The target is a MerR family DNA-binding transcriptional regulator from Pseudonocardia.

Target sequence: MSNVSVLITTAELAAELRVSVKTVREWARSGRVTPAAVTPGGQYRFRLDDVLKQLEVRRASQGDHPRPRDED

Starting nanobody, numbered sequentially along the chain: QVQLQESGGGLVQAGGSLRLSCTASGRSISKYVMGWFRQAPGKDREFVAAIISPRISLDNAGSVKGRFTISRDNAKNTVYLQMNSLKPEDTAVYYCAAGEGLDDFLSGEADYWGQGTQVTVSS

All structures and binding effects described here are predicted by computation rather than measured in the laboratory.

The first variant makes two swaps in the starting nanobody, our baseline: Y32->W in CDR1 and D103->N in CDR3. Y32 grazes the target's R18, while D103 rests against the target's V19 and hydrogen-bonds to its T23. Predicted binding is much weaker, and no reliable pose emerges. Asparagine keeps aspartate's shape but loses its charge, and tryptophan adds bulk; either could be responsible.

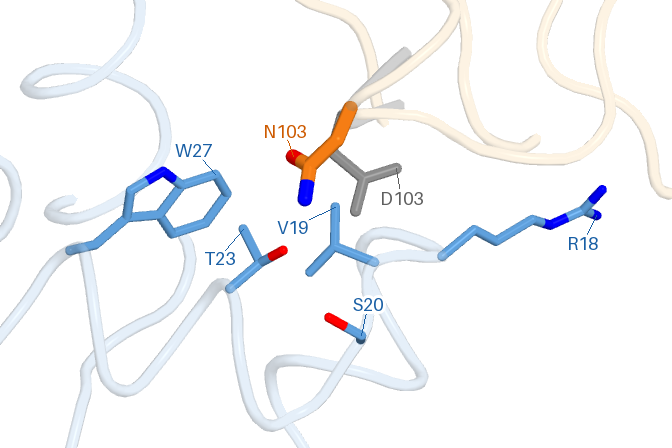
D103->N near target V19 and T23, overlaid on the baseline pose, with the old side chain gray, the new one orange and target residues blue. The close-ups each come from a single predicted structure, whose polar contacts are dashed; the discussion ignores those that don't recur across predictions.

The next variant pairs Y32->M with L58->F. In CDR2, L58 lies against the target's L55 and E56. The result is inferior by the score, and its placement is uncertain. A rigid ring may fit poorly where the branched leucine sits, though the loss of tyrosine could also matter.

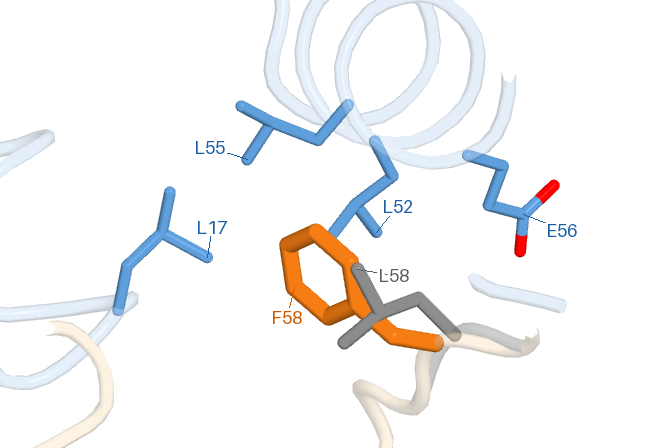
L58->F overlaid on the baseline pose, near target L52, L55 and E56.

L58->A and D103->G shorten the residues that meet the target's L55 and T23, respectively. Together they are expected to reduce affinity sharply, and the binder has no dependable pose. Alanine offers little nonpolar surface and glycine has no side chain to hydrogen-bond, so two separate contacts probably suffer.

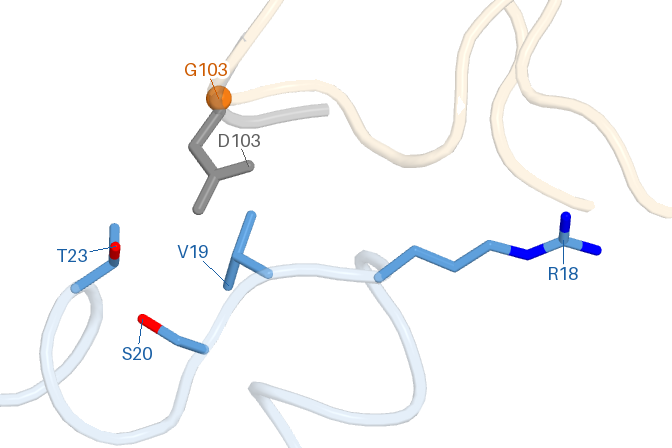
D103->G overlaid on the baseline pose, near target V19 and T23.

Another variant combines I52->R in CDR2 with L102->P in CDR3. The binder's I52 leans on target R18; L102 touches target L17 and shares a backbone hydrogen bond with R18. This pair is far inferior by the score and yields no trustworthy pose. Arginine would bring a positive charge close to that of R18, while proline restricts the loop and lacks a backbone NH to donate.

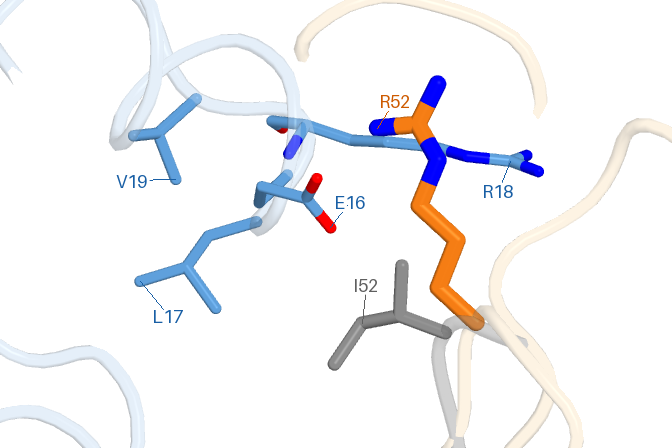
I52->R overlaid on the baseline pose, beside target L17 and R18.

K31->Q changes a CDR1 residue whose backbone hydrogen-bonds to target R18, and S107->Y changes a CDR3 residue with no lasting target contact. Predicted binding is essentially unchanged, so the baseline stays. Q31 keeps the bond, as suits a contact made through the main chain. Y107 finds no steady partner, and a new contact between binder L106 and target W27 brings no evident benefit.

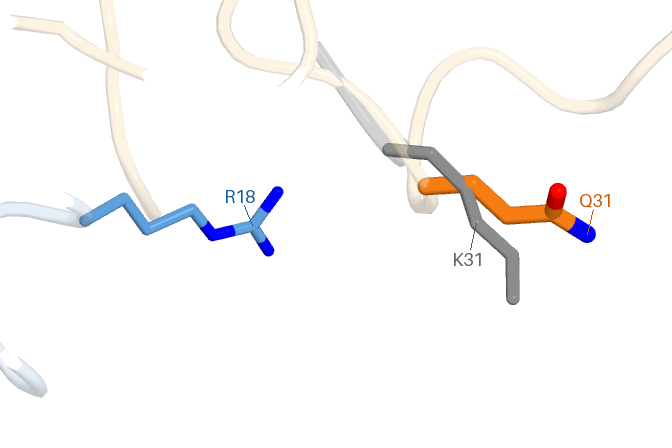
K31->Q beside target R18.

Next come L58->Y, at the contact with target L55 and E56, and G101->S, at a CDR3 residue that only brushes target R18. Predicted binding is far weaker, with no settled pose. Position 58 may again be unable to house a ring, or the loop may need glycine's flexibility at 101.

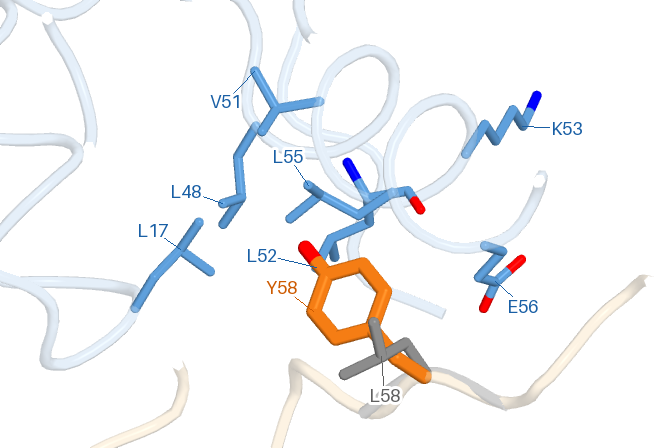
L58->Y overlaid on the baseline pose, near target L52, L55 and E56.

D59->S in CDR2 is tested with E100->D in CDR3. D59 makes a backbone hydrogen bond to target E56, which puts two negative side chains close together; E100 has only glancing contact with target R18. These swaps are expected to enhance affinity, and both enter the baseline. S59 preserves the bond without the like charge, while D100 remains peripheral. Relief of repulsion is the likely explanation, although the swaps are not tested separately.

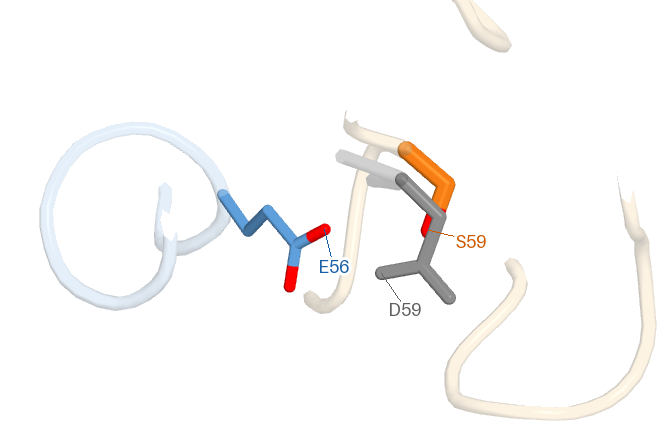
D59->S beside target E56.

On this baseline, D100->E restores the longer acid near target R18, and D103->L replaces a residue that now touches target V19 and T23 and hydrogen-bonds to T23 and the S20 backbone. The variant is much inferior by the score and cannot be placed reliably. Since the starting design accommodates E100, suspicion falls mainly on leucine, whose side chain cannot form hydrogen bonds.

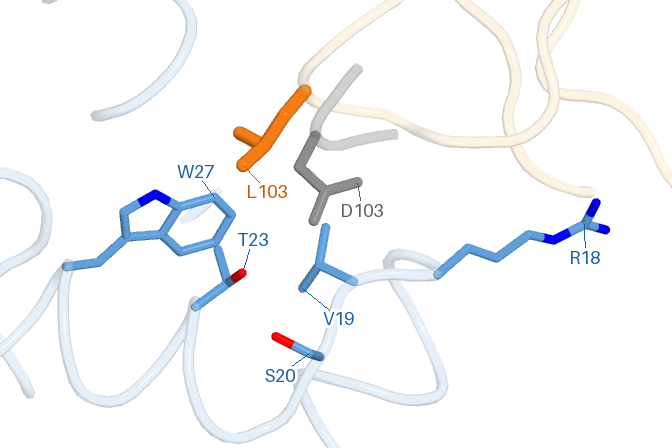
D103->L near target V19, S20 and T23.

L58->N and D103->T put small polar residues at the contacts with target L55 and T23, respectively. Predicted binding is again much weaker, and the pose is unresolved. Asparagine is a poor partner for a nonpolar surface, and threonine's hydroxyl may not replace a carboxylate that can accept several hydrogen bonds.

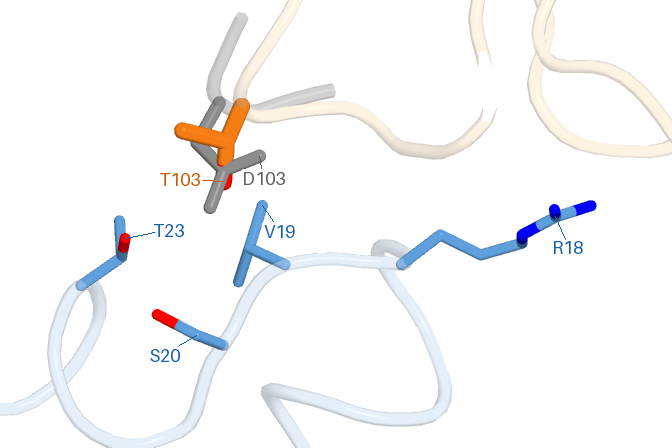
D103->T overlaid on the baseline pose, near target V19, S20 and T23.

The neighboring swaps L102->M and D103->Y follow. L102 now lies against both L17 and V19 of the target, next to D103's bonds with S20 and T23. A large reduction in affinity is expected, and no convincing pose appears. Methionine is a fairly mild replacement, so the bulky, uncharged tyrosine is the more plausible cause, but the two effects cannot be separated.

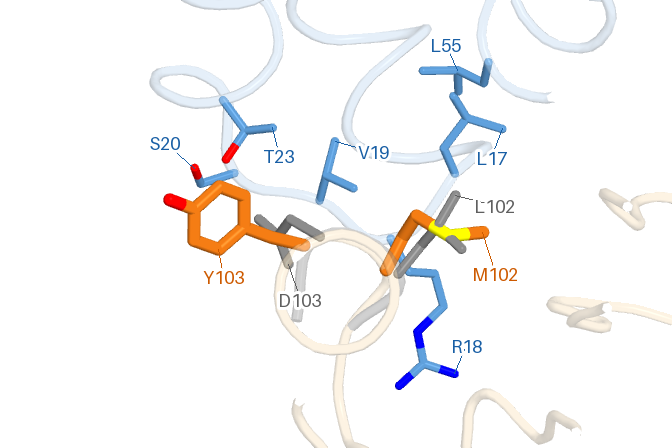
L102->M and D103->Y overlaid on the baseline pose, along target L17 to T23.

At the same two contacts, L102->S and D103->L reverse the pattern of a nonpolar residue followed by a polar one. By the score this is far inferior, with no clear binding position. Serine would cover little of the target's L17 and V19, and leucine would leave its S20 and T23 without a hydrogen-bonding side chain.

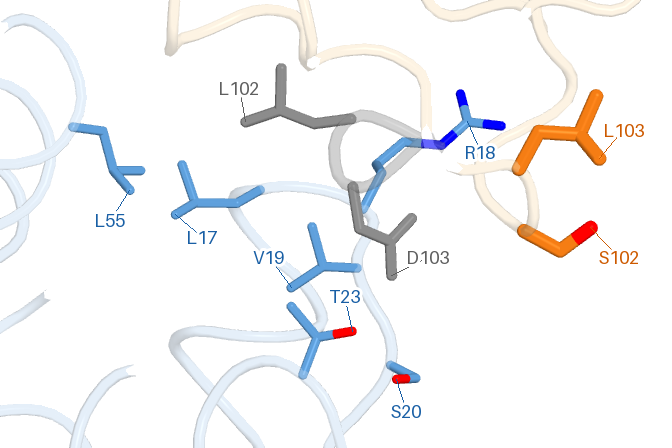
L102->S and D103->L overlaid on the baseline pose, along target L17 to T23.

S59->D returns an acid to the position whose backbone bonds to target E56, while G101->A adds a methyl group at the fringe of target R18. Predicted binding is weaker. D59 holds no steady contact, binder L58 loses target L55, and A101 still only skims R18. This fits the idea that a negative charge at 59 disturbs CDR2, although alanine may contribute.

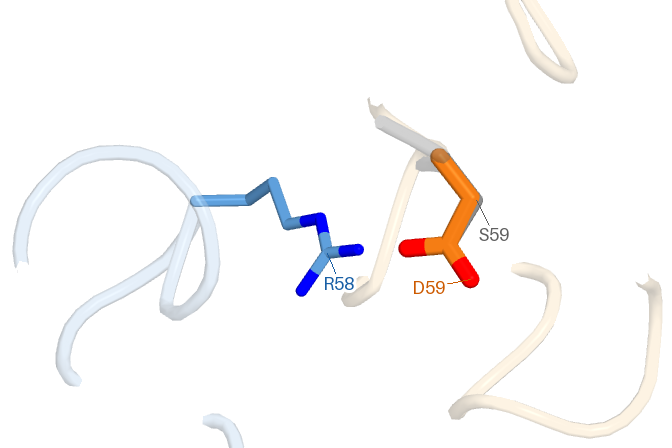
S59->D near target R58, with the baseline binder overlaid on the variant's pose.

The next variant carries I56->D and S107->Q. In CDR2, I56 nestles against the target's L48 and L52, whereas S107 has no regular partner. The variant is superior by the score and becomes the baseline. Its pose shifts: D56 forms a salt bridge with target R59 and a hydrogen bond with target S61, and binder S57 pairs its backbone with that of target A60. Binder L58 moves from target L55 and E56 to V57 and R59, and binder I52 leaves target R18. Q107 makes no steady contact, so the gain probably comes from CDR2 settling along a different stretch of the target.

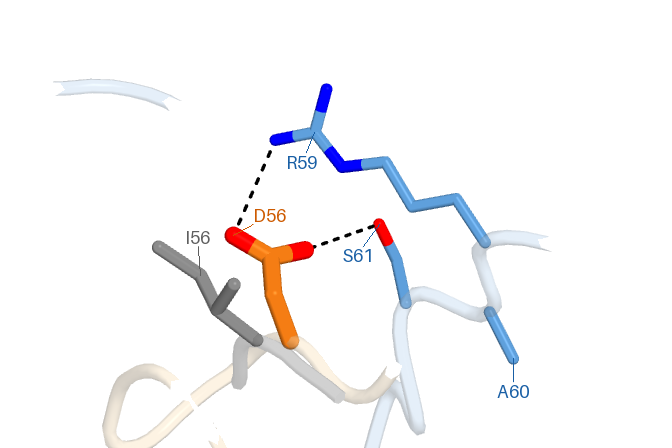
I56->D near target R59, A60 and S61, with the preceding baseline overlaid on the new pose.

I52->L and D56->Q then alter two CDR2 contacts: the binder's I52, now against target L17, and D56, with its links to target R59 and S61. Predicted binding is stronger, and both swaps are carried forward. Binder L52 retains L17 and adds a backbone hydrogen bond to target R18, while Q56 trades its predecessor's partners for a hydrogen bond to target E16. Binder L58 gains target L52, and framework residues A61 and T69 gain target R58 and A60, respectively. In exchange, L102 loses target V19 and D103 loses its bonds to target S20. The broader fit of CDR2 and the framework apparently outweighs these losses, so the salt bridge is dispensable in this combination.

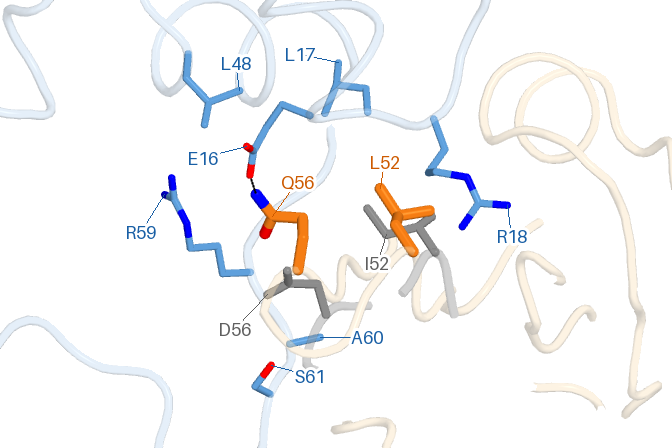
I52->L and D56->Q among target E16, L17, R18, R59 and S61.

K31->D and L52->Y change two binder residues whose backbones bond to target R18; the leucine also touches target L17. Affinity is expected to fall steeply, and no pose is well supported. Tyrosine may be too large for a site that accepts leucine and isoleucine. An acid near R18 might seem attractive, but this pairing cannot reveal its separate effect.

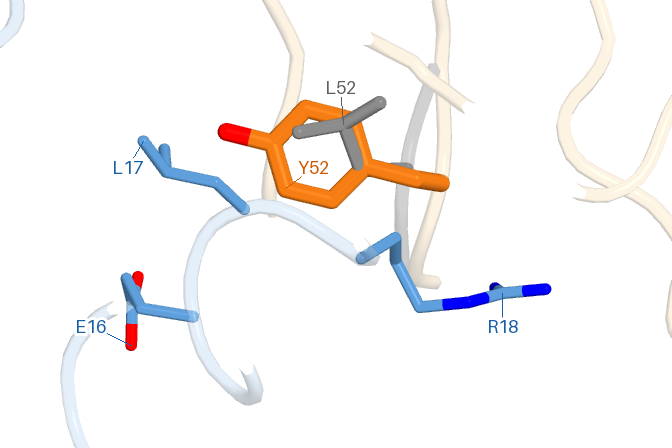
L52->Y overlaid on the baseline pose, near target E16, L17 and R18.

Y32->I replaces the residue at the edge of target R18, and L102->F replaces the one that meets target L17 and bonds to the R18 backbone. The variant is far inferior by the score, with no reliable placement. Phenylalanine may crowd the backbone pairing. Y32 may also support the loops, though its slight target contact offers no explanation.

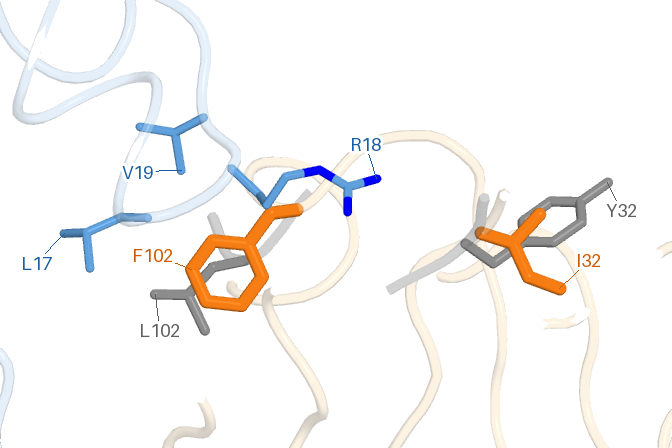
Y32->I and L102->F overlaid on the baseline pose, near target L17, R18 and V19.

The best design overall carries I52->L, I56->Q, D59->S, E100->D and S107->Q. Its predicted binding is far stronger than that of the starting nanobody, and its modelled interface is moderately confident.

Final sequence: QVQLQESGGGLVQAGGSLRLSCTASGRSISKYVMGWFRQAPGKDREFVAAILSPRQSLSNAGSVKGRFTISRDNAKNTVYLQMNSLKPEDTAVYYCAAGDGLDDFLQGEADYWGQGTQVTVSS

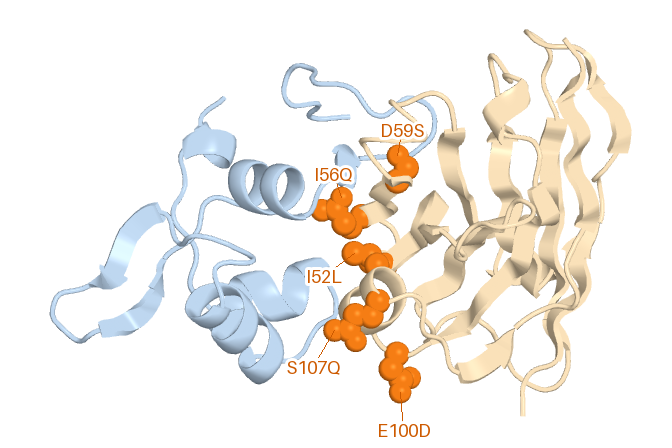
The final complex, with the target pale blue, the binder pale orange and side chains that differ from the start as orange spheres.

The predictions favor a binder that holds two regions of this target. Around the target's L17 to T23, binder positions 31, 52 and 102 make backbone hydrogen bonds to R18, and V33 rests against it. Leucines at 52 and 102 suit target L17, and aspartate at 103 suits V19 and T23. Every variant replacing L102 or D103 scores far worse, although each includes a second swap.

Along the target's E56 to Q62, the favored binder pairs backbones through S57, S59, A61 and I70, with additional packing from T69. Leucine at 58 supplies a nonpolar contact with target L52, V57 and R59, and L106 covers target L55. A polar residue is favored at 56, with glutamine reaching target E16 in the best design, as is a small neutral one at 59. Position 107 appears tolerant. The predictions argue against an acid at 59, aromatic rings at 52, 58 or 102, and loss of the carboxylate at 103; more tentatively, they favor leaving Y32 and G101 in place.